# Minibinder mutations against a HemK-related putative methylase

The target was a HemK-related putative methylase from unclassified Candidatus Peregrinibacteria, possibly one domain of it.

Target sequence: MSPSLLSVEAQTYSVLGETVALQRDRRVFSPSSHGLSFGRILKIQPGETCVDIGCGSGIFAVAAAMKGAAVLAIDPNEHALRMTQENAELNDVSVATRQGFFFAGLRRQFDVIIANLPQDIVPPDGLSRLTDEQHLAIVGGPLGDDAIRDLLSVAPDHMHTQSRLYVPVYTGARYAETEKMIRKSFDITKRRTSTVECKPHVSDNIDFYRDLLRDGTIDIFQRNKKWSAHQFEYELKRKK

Starting binder sequence: MLRRLEFEDISENVRRVKGFLEDGILRAVLRSRKTGKPIAILYRRLPEDASEEEIKEAVKEVIELLFEGRIELEGERLND

This is the structural model for those sequences.
Amino acid sequence: MSPSLLSVEAQTYSVLGETVALQRDRRVFSPSSHGLSFGRILKIQPGETCVDIGCGSGIFAVAAAMKGAAVLAIDPNEHALRMTQENAELNDVSVATRQGFFFAGLRRQFDVIIANLPQDIVPPDGLSRLTDEQHLAIVGGPLGDDAIRDLLSVAPDHMHTQSRLYVPVYTGARYAETEKMIRKSFDITKRRTSTVECKPHVSDNIDFYRDLLRDGTIDIFQRNKKWSAHQFEYELKRKK
Amino acid sequence: MLRRLEFEDISENVRRVKGFLEDGILRAVLRSRKTGKPIAILYRRLPEDASEEEIKEAVKEVIELLFEGRIELEGERLND
């Protein structure tokens, strides 16, 4: 109850072999199962520089800092940045923050780039019900691929020859254009395929998504009476 | 205003409690003595002007209740 608030919550996550404690806040989305699946591909060495683009609650930024990286977290949501700094402090690490989209106008290179950007397609009716913070966390454009493709177009300028870029590609969005861009612009050094459960707005509006499935824009399927998608999780290096 | 709080060796089961008190809400990570890892986040309403000793006693009370099984850990770790 609000007036007598008392709770002890198991809000800890395993990422990069670290146990990370994260706060909750209504203005910042908690780590999702999609994000935790993606997190399993990450590799970070002590002393590396790391940028976490679209950091949210800071799960990857904080875990990377716990592994000994020098971390910059970037997000357009100021509440996400404050939460990331607080979560870092709670886990005895420091994370620098910067407000903005993508690389926020910086002209530097990083050893590791993590970009778990929003890729959901939200039907027009659903868009009007989102807060500004929810929109920033969920919506990746009309077909779900604007944010990730914009990131991929600029990321090479922030990579040296040994830099690693980590991104997921979700088949509940238009994934083919993103996959084409990855193959054209990067060397793929690692690729994992995960099955992830679609968010409730997919099953709640299934007829809208069936049209996209029928025309080949997305690839969703039923598994155990729930709608699922593939998530392709990448480690990328810049082409020479 | 945000107050930073840290208590070491607060109980036989918890090595450290580290957190914030802001807007009357304590938000603190409990770190296990056995493993050295975080085990939970405690949320509790407290007066913003509570003394450090009052906050420490409030935290000890919650820890005792938790490890005596009189309150339960809520939520689940997504990786567990």

All structures and binding effects described here were predicted computationally, not measured.

## Tyrosine in place of Leu30, phenylalanine in place of Leu73

The binder's strand residue Leu30 grazed target Val8, while its loop residue Leu73 packed against target Val8, Glu9 and Ala10. The design was expected to be a much weaker binder and was dropped. Tyr30 found no lasting contact and Phe73 lost Glu9, so the rings may have been too bulky.

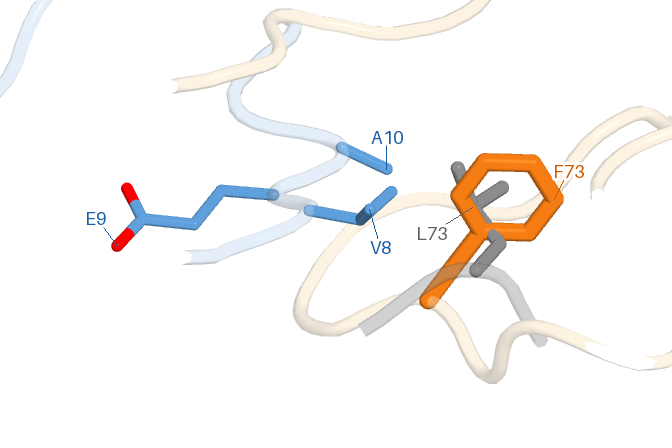
Phenylalanine in place of Leu73 near Val8, Glu9 and Ala10, with the old side chain gray, the new one orange and target residues blue. Throughout, dashed lines are the polar contacts of just the one model drawn; some don't hold up in repeat predictions, and the text doesn't count them.

## Isoleucine in place of Leu2, tyrosine in place of Glu72, leucine in place of Glu74

In the binder's loops, Leu2 brushed target Arg82 and Glu86, Glu72 brushed target Val8, and Glu74 made backbone hydrogen bonds with target Val8 and Ala10. These mutations were predicted to weaken binding greatly. No reliable complex emerged, although a charge clash between Glu74 and target Glu9 had been removed.

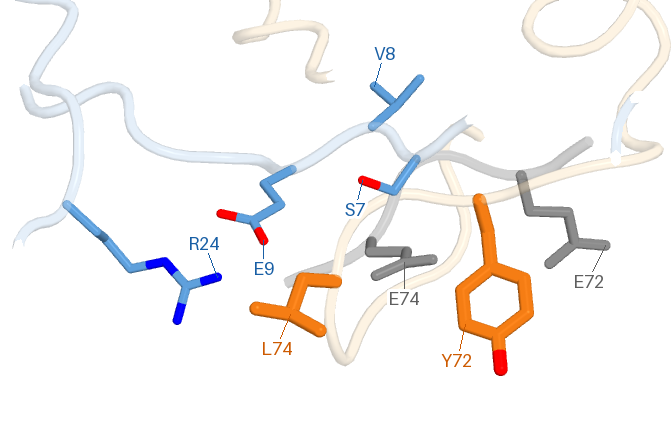
Leucine in place of Glu74 and tyrosine in place of Glu72, near target Val8 and Glu9.

## Alanine in place of Ile41, isoleucine in place of Arg44

On the binder's fourth strand, Ile41 packed against target Gln11, Ala21 and Leu22, and Arg44 against target Leu6. Binding was predicted to weaken. Ala41 kept a backbone bond to target Glu9 but lost Ala21 and Leu22, and Ile44 made only glancing contacts, suggesting lost hydrophobic packing.

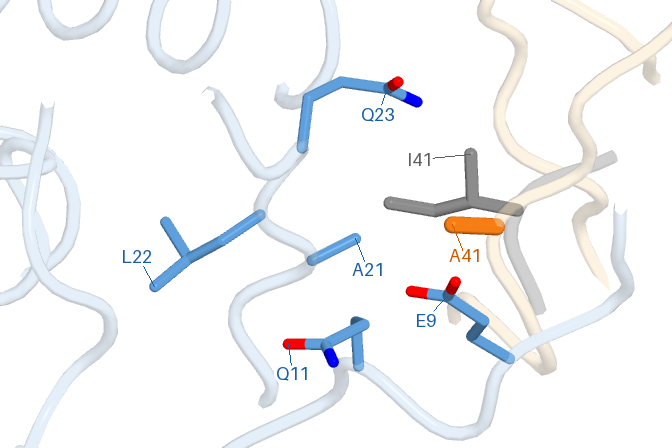
Alanine in place of Ile41, near target Gln11, Ala21 and Leu22.

## Threonine in place of Pro38, isoleucine in place of Ala40

The binder's loop residue Pro38 rested on target Thr12, Thr19 and Ala21, while Ala40 skimmed target Val8, Glu9 and Thr12. A much weaker binder was expected. Ile40 reached Val8, but Thr38 retained little contact; proline's rigid ring may have suited that patch better.

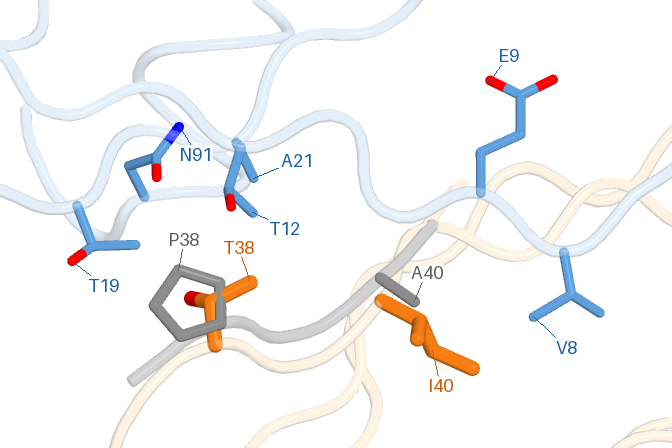
Threonine in place of Pro38 and isoleucine in place of Ala40, near target Val8, Thr12 and Ala21.

## Glutamine in place of Ala40, leucine in place of Tyr43, glutamine in place of Glu76

Binder Tyr43 paired its backbone with target Ser7, packed on Glu9 and hydrogen-bonded to the target's Arg24 backbone. Ala40 and Glu76 lightly touched the same target strand and following turn. The mutations were predicted to weaken binding sharply, leaving the docking uncertain. Losing tyrosine's ring and hydroxyl was one plausible cause.

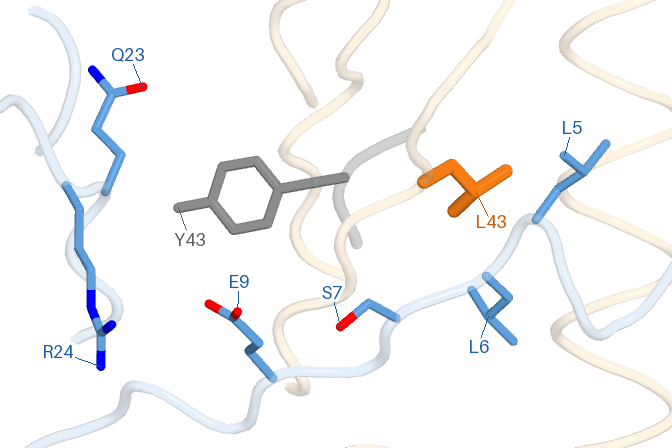
Leucine in place of Tyr43, near target Ser7, Glu9 and Arg24.

## Tyrosine in place of Arg4, phenylalanine in place of Arg27, isoleucine in place of Leu78

The binder's strand residues Arg4 and Arg27 formed salt bridges with target Glu89 and Glu86, respectively, and its Leu78 packed on target Tyr13 and Leu36. This design was expected to be a far weaker binder. It could not be placed dependably, perhaps because neutral rings could not replace those bridges.

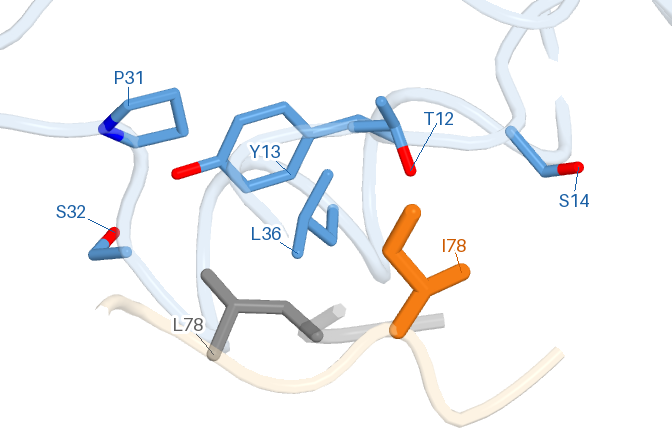
Isoleucine in place of Leu78, overlaid on the baseline pose near target Tyr13 and Leu36.

## Glutamate in place of Ala40, leucine in place of Glu74, glutamine in place of Glu76

Binder Ala40 lay near target Glu9, Glu74 bonded to the target's Val8 and Ala10 backbone, and Glu76 grazed Ala10. Predicted binding weakened greatly, so the starting sequence remained the baseline. With no trustworthy complex, the cause was unclear, though position 40 may have lacked room for larger residues.

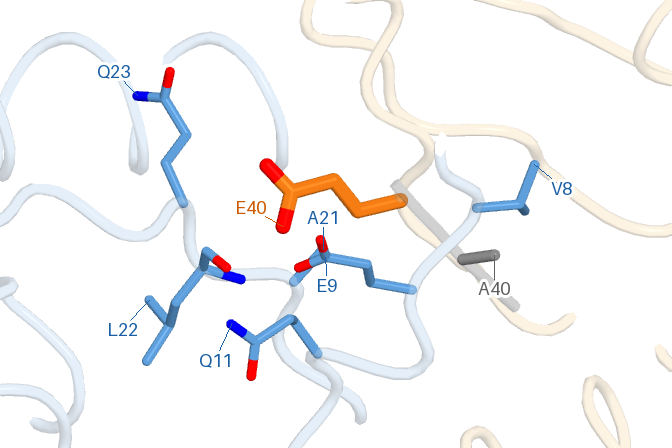
Glutamate in place of Ala40, overlaid on the baseline pose near target Val8 and Glu9.

## Tyrosine in place of Arg44, histidine in place of Arg77

Binder Arg44 packed on target Leu6, while Arg77 packed on target Ala10 and Thr12 and hydrogen-bonded to the latter. The pair was predicted to strengthen binding and became the baseline. Tyr44 covered target Pro3, Ser4 and Leu5, and His77 made a backbone bond with Ala10. The broad ring probably suited the target's N-terminal segment, though neither mutation was tested alone.

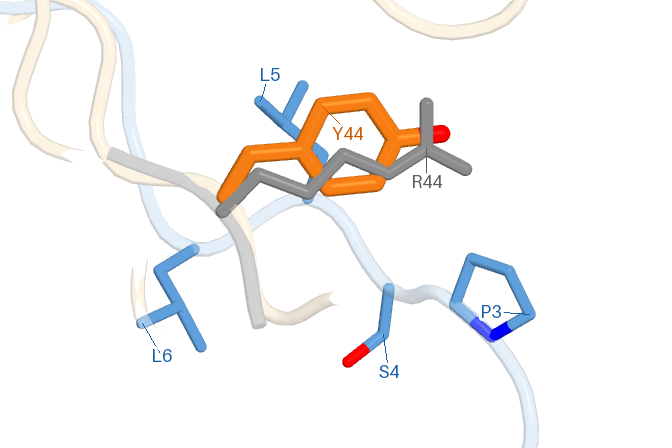
Tyrosine in place of Arg44, near target Pro3, Ser4, Leu5 and Leu6.

## Arginine in place of Tyr43, isoleucine in place of Tyr44

Binder Tyr43 now contacted target Leu6, Ser7, Glu9, Gln11 and Arg24, with Tyr44 over target Pro3 through Leu5. The design was expected to be a weaker binder. Arg43 preserved the backbone pairing but lost Glu9, Gln11 and Arg24, and Ile44 made little contact. Both rings apparently added to what strand pairing supplied.

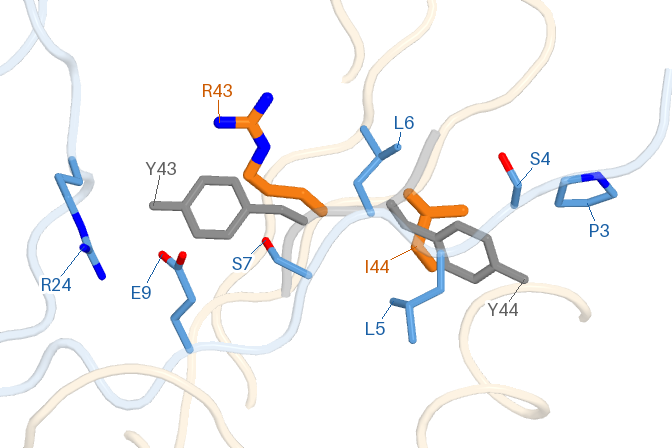
Arginine in place of Tyr43 and isoleucine in place of Tyr44, near target Leu5, Leu6 and Glu9.

## Isoleucine in place of Leu73, glutamate in place of Asn79, proline in place of Asp80

In the binder's tail, Leu73 packed on target Val8 and Ala10, Asn79 brushed target Thr12 and Leu36, and Asp80 brushed target Arg40. Stronger binding was predicted, and all three mutations joined the baseline. Ile73 added packing on Glu9, Glu79 on target Ser14 and Pro80 on Arg40, while His77 gained hydrogen bonds to Thr12. Together they seemed to seat the tail more closely.

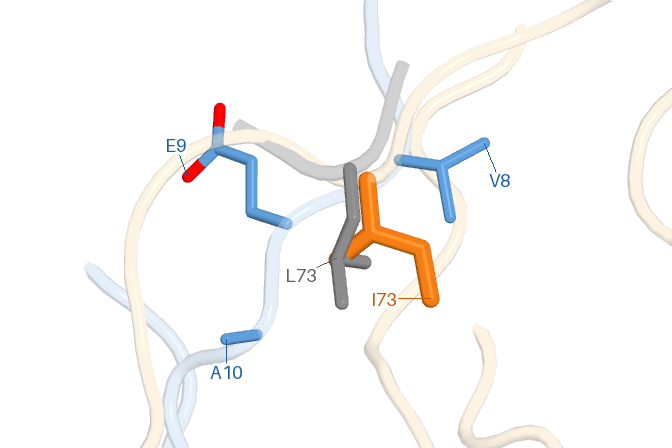
Isoleucine in place of Leu73, near target Val8, Glu9 and Ala10.

## Lysine in place of Arg27, alanine in place of Ile41

Binder Arg27 engaged target Gln23 and Glu86, and Ile41 packed on target Gln11, Ala21 and Leu22. The mutations were predicted to weaken binding substantially. No convincing arrangement was found; shortening two neighboring side chains may have removed too much support.

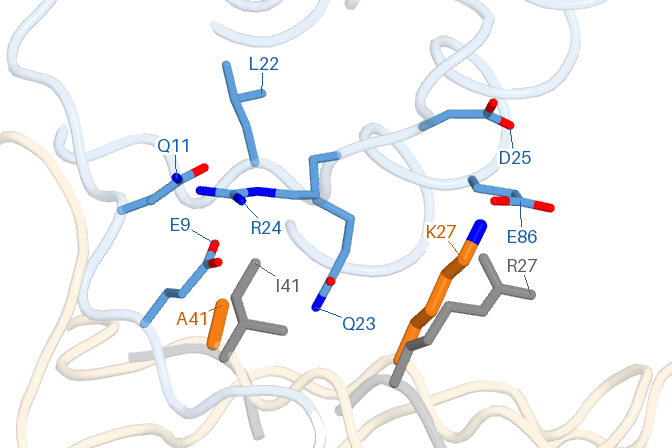
Alanine in place of Ile41 and lysine in place of Arg27, near target Leu22, Gln23 and Glu86.

## Tyrosine in place of Leu66, arginine in place of Glu76

The binder's helix residue Leu66 just reached target Val8, and Glu76 skimmed target Ala10 and Thr12. A weaker binder was expected. Neither replacement gained a firm contact, while binder Tyr43 lost target Gln11 and Arg45 lost target Met1, hinting at an indirect disturbance.

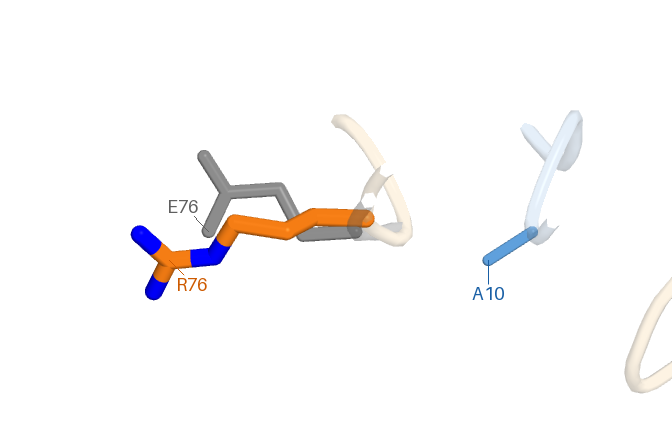
Arginine in place of Glu76, near target Ala10.

## Histidine in place of Phe20, glutamine in place of His77

On the binder's second strand, Phe20 lay against target Glu86, Glu89 and Leu90. His77 packed along target Thr12 through Ser14, hydrogen-bonding to both ends. The pair was predicted to weaken binding. His20 kept the packing and added a hydrogen bond to Glu89, but Gln77 held no stable contact and binder Arg27 lost its salt bridge. Those losses probably outweighed the gain.

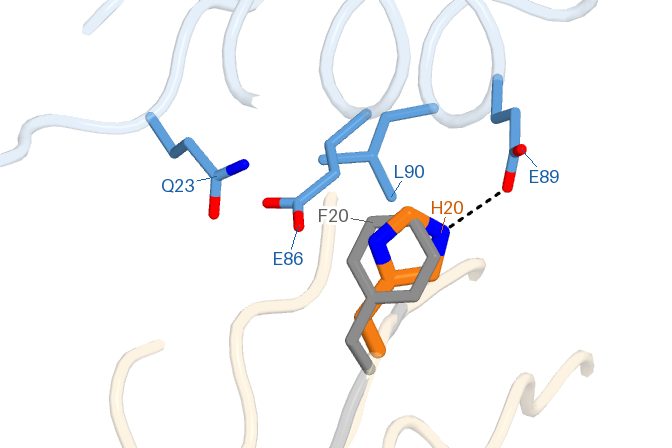
Histidine in place of Phe20, near target Glu86, Glu89 and Leu90.

## Lysine in place of Arg4, tyrosine in place of Glu76, glutamate in place of Leu78

Binder Arg4 bridged to target Glu89, and Glu76 grazed target Ala10 and Thr12. Leu78 packed on target Tyr13 and Leu36 and made backbone bonds with Thr12 and Ser14. The design was expected to be a weaker binder. Lys4 kept the bridge and Tyr76 stayed peripheral, but Glu78 disengaged and His77 lost Thr12. A carboxylate likely suited leucine's hydrophobic site poorly.

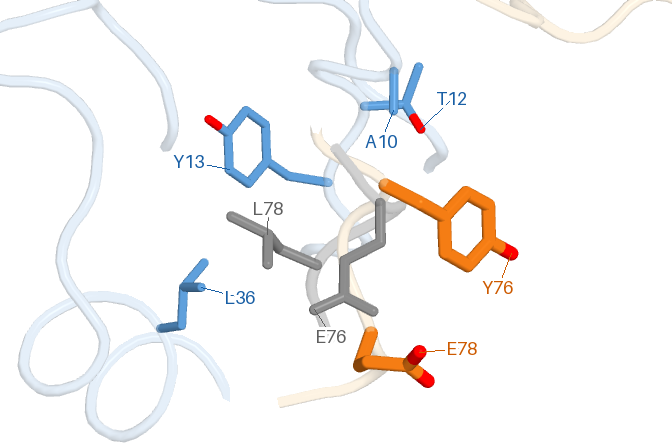
Glutamate in place of Leu78 and tyrosine in place of Glu76, near target Ala10, Tyr13 and Leu36.

## Lysine in place of Arg27, arginine in place of Tyr44

Binder Arg27 contacted target Gln23 and Glu86, while Tyr44 covered target Pro3 through Leu5. Binding was predicted to weaken. Lys27 still hydrogen-bonded to Gln23 but lost the Glu86 bridge, possibly through shorter reach. Arg44 hydrogen-bonded to target Ser2 and Ser4 but gave up packing on Pro3 and Leu5.

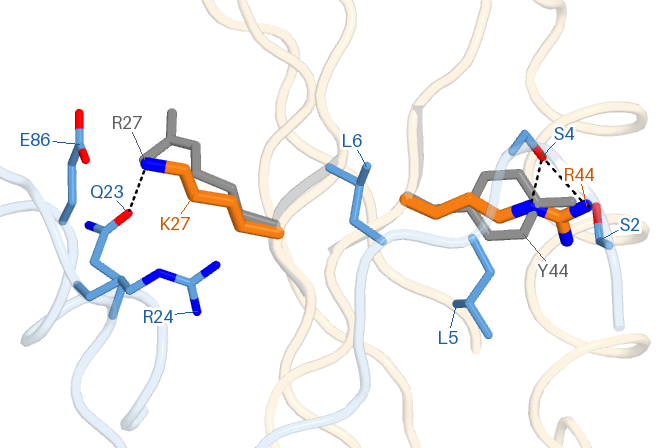
Arginine in place of Tyr44 and lysine in place of Arg27, near target Ser4, Gln23 and Glu86.

## Proline in place of Glu8, alanine in place of Leu65

Neither Glu8, on the binder's first strand, nor Leu65, in its helix, consistently touched the target. The design was expected to be a stronger binder and became the baseline. The new residues also stayed clear of the target, and binder Ile71 lost packing on target Leu5, so contacts did not explain the gain.

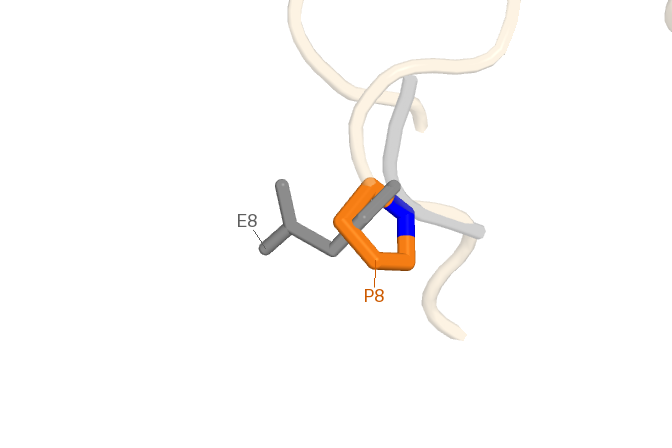
Proline in place of Glu8, with no target residue close enough to show.

## Serine in place of Arg4, tyrosine in place of Ile71

Binder Arg4 formed a salt bridge with target Glu89, and the loop residue Ile71 brushed target Leu5 and Val8. These mutations were predicted to weaken binding greatly and were dropped. Tyr71 packed on Leu5, but Ser4 could not form the bridge, a plausible contributor to the loss.

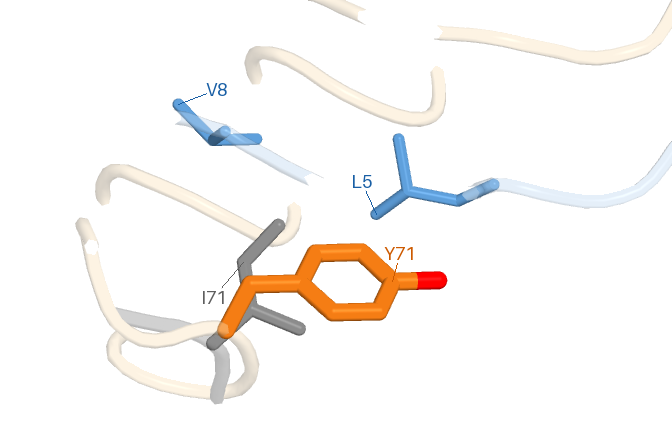
Tyrosine in place of Ile71, near target Leu5 and Val8.

## The best design and what the predictions favored

The best design carried Pro8, Tyr44, Ala65, Ile73, His77, Glu79 and Pro80. It was expected to be a much stronger binder than the start, with a confidently modelled interface.

Final binder sequence: MLRRLEFPDISENVRRVKGFLEDGILRAVLRSRKTGKPIAILYYRLPEDASEEEIKEAVKEVIEALFEGRIEIEGEHLEP

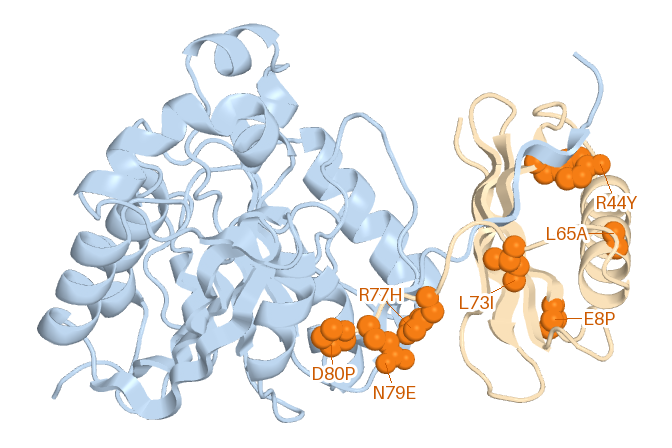
The final complex, with the target pale blue, the binder pale orange and side chains differing from the start as orange spheres.

Because mutations came in groups, individual preferences remained inferences. The predictions favored backbone pairing along target Ser4 through Ser14, supported by the binder's Tyr43 and Tyr44 rings, aliphatic Ile73 and hydrogen-bonding His77. They also favored nonpolar packing: binder Pro38 and Ile41 around target Ala21, Phe20 on target Leu90, and Leu78 on target Tyr13 and Leu36.

The target's acidic Glu86, Glu89 and Asp92 were met by positive binder residues: Arg27, Arg4, and the group of Arg16, Lys18 and Arg31, respectively. Binder Glu22 paired with target Arg82.

The predictions argued against designs that enlarged binder Ala40, shrank Ile41, replaced either interface tyrosine or Arg27, removed the charge at position 4, put a charge at 78, or placed aromatic rings at 30, 66, 71 or 73.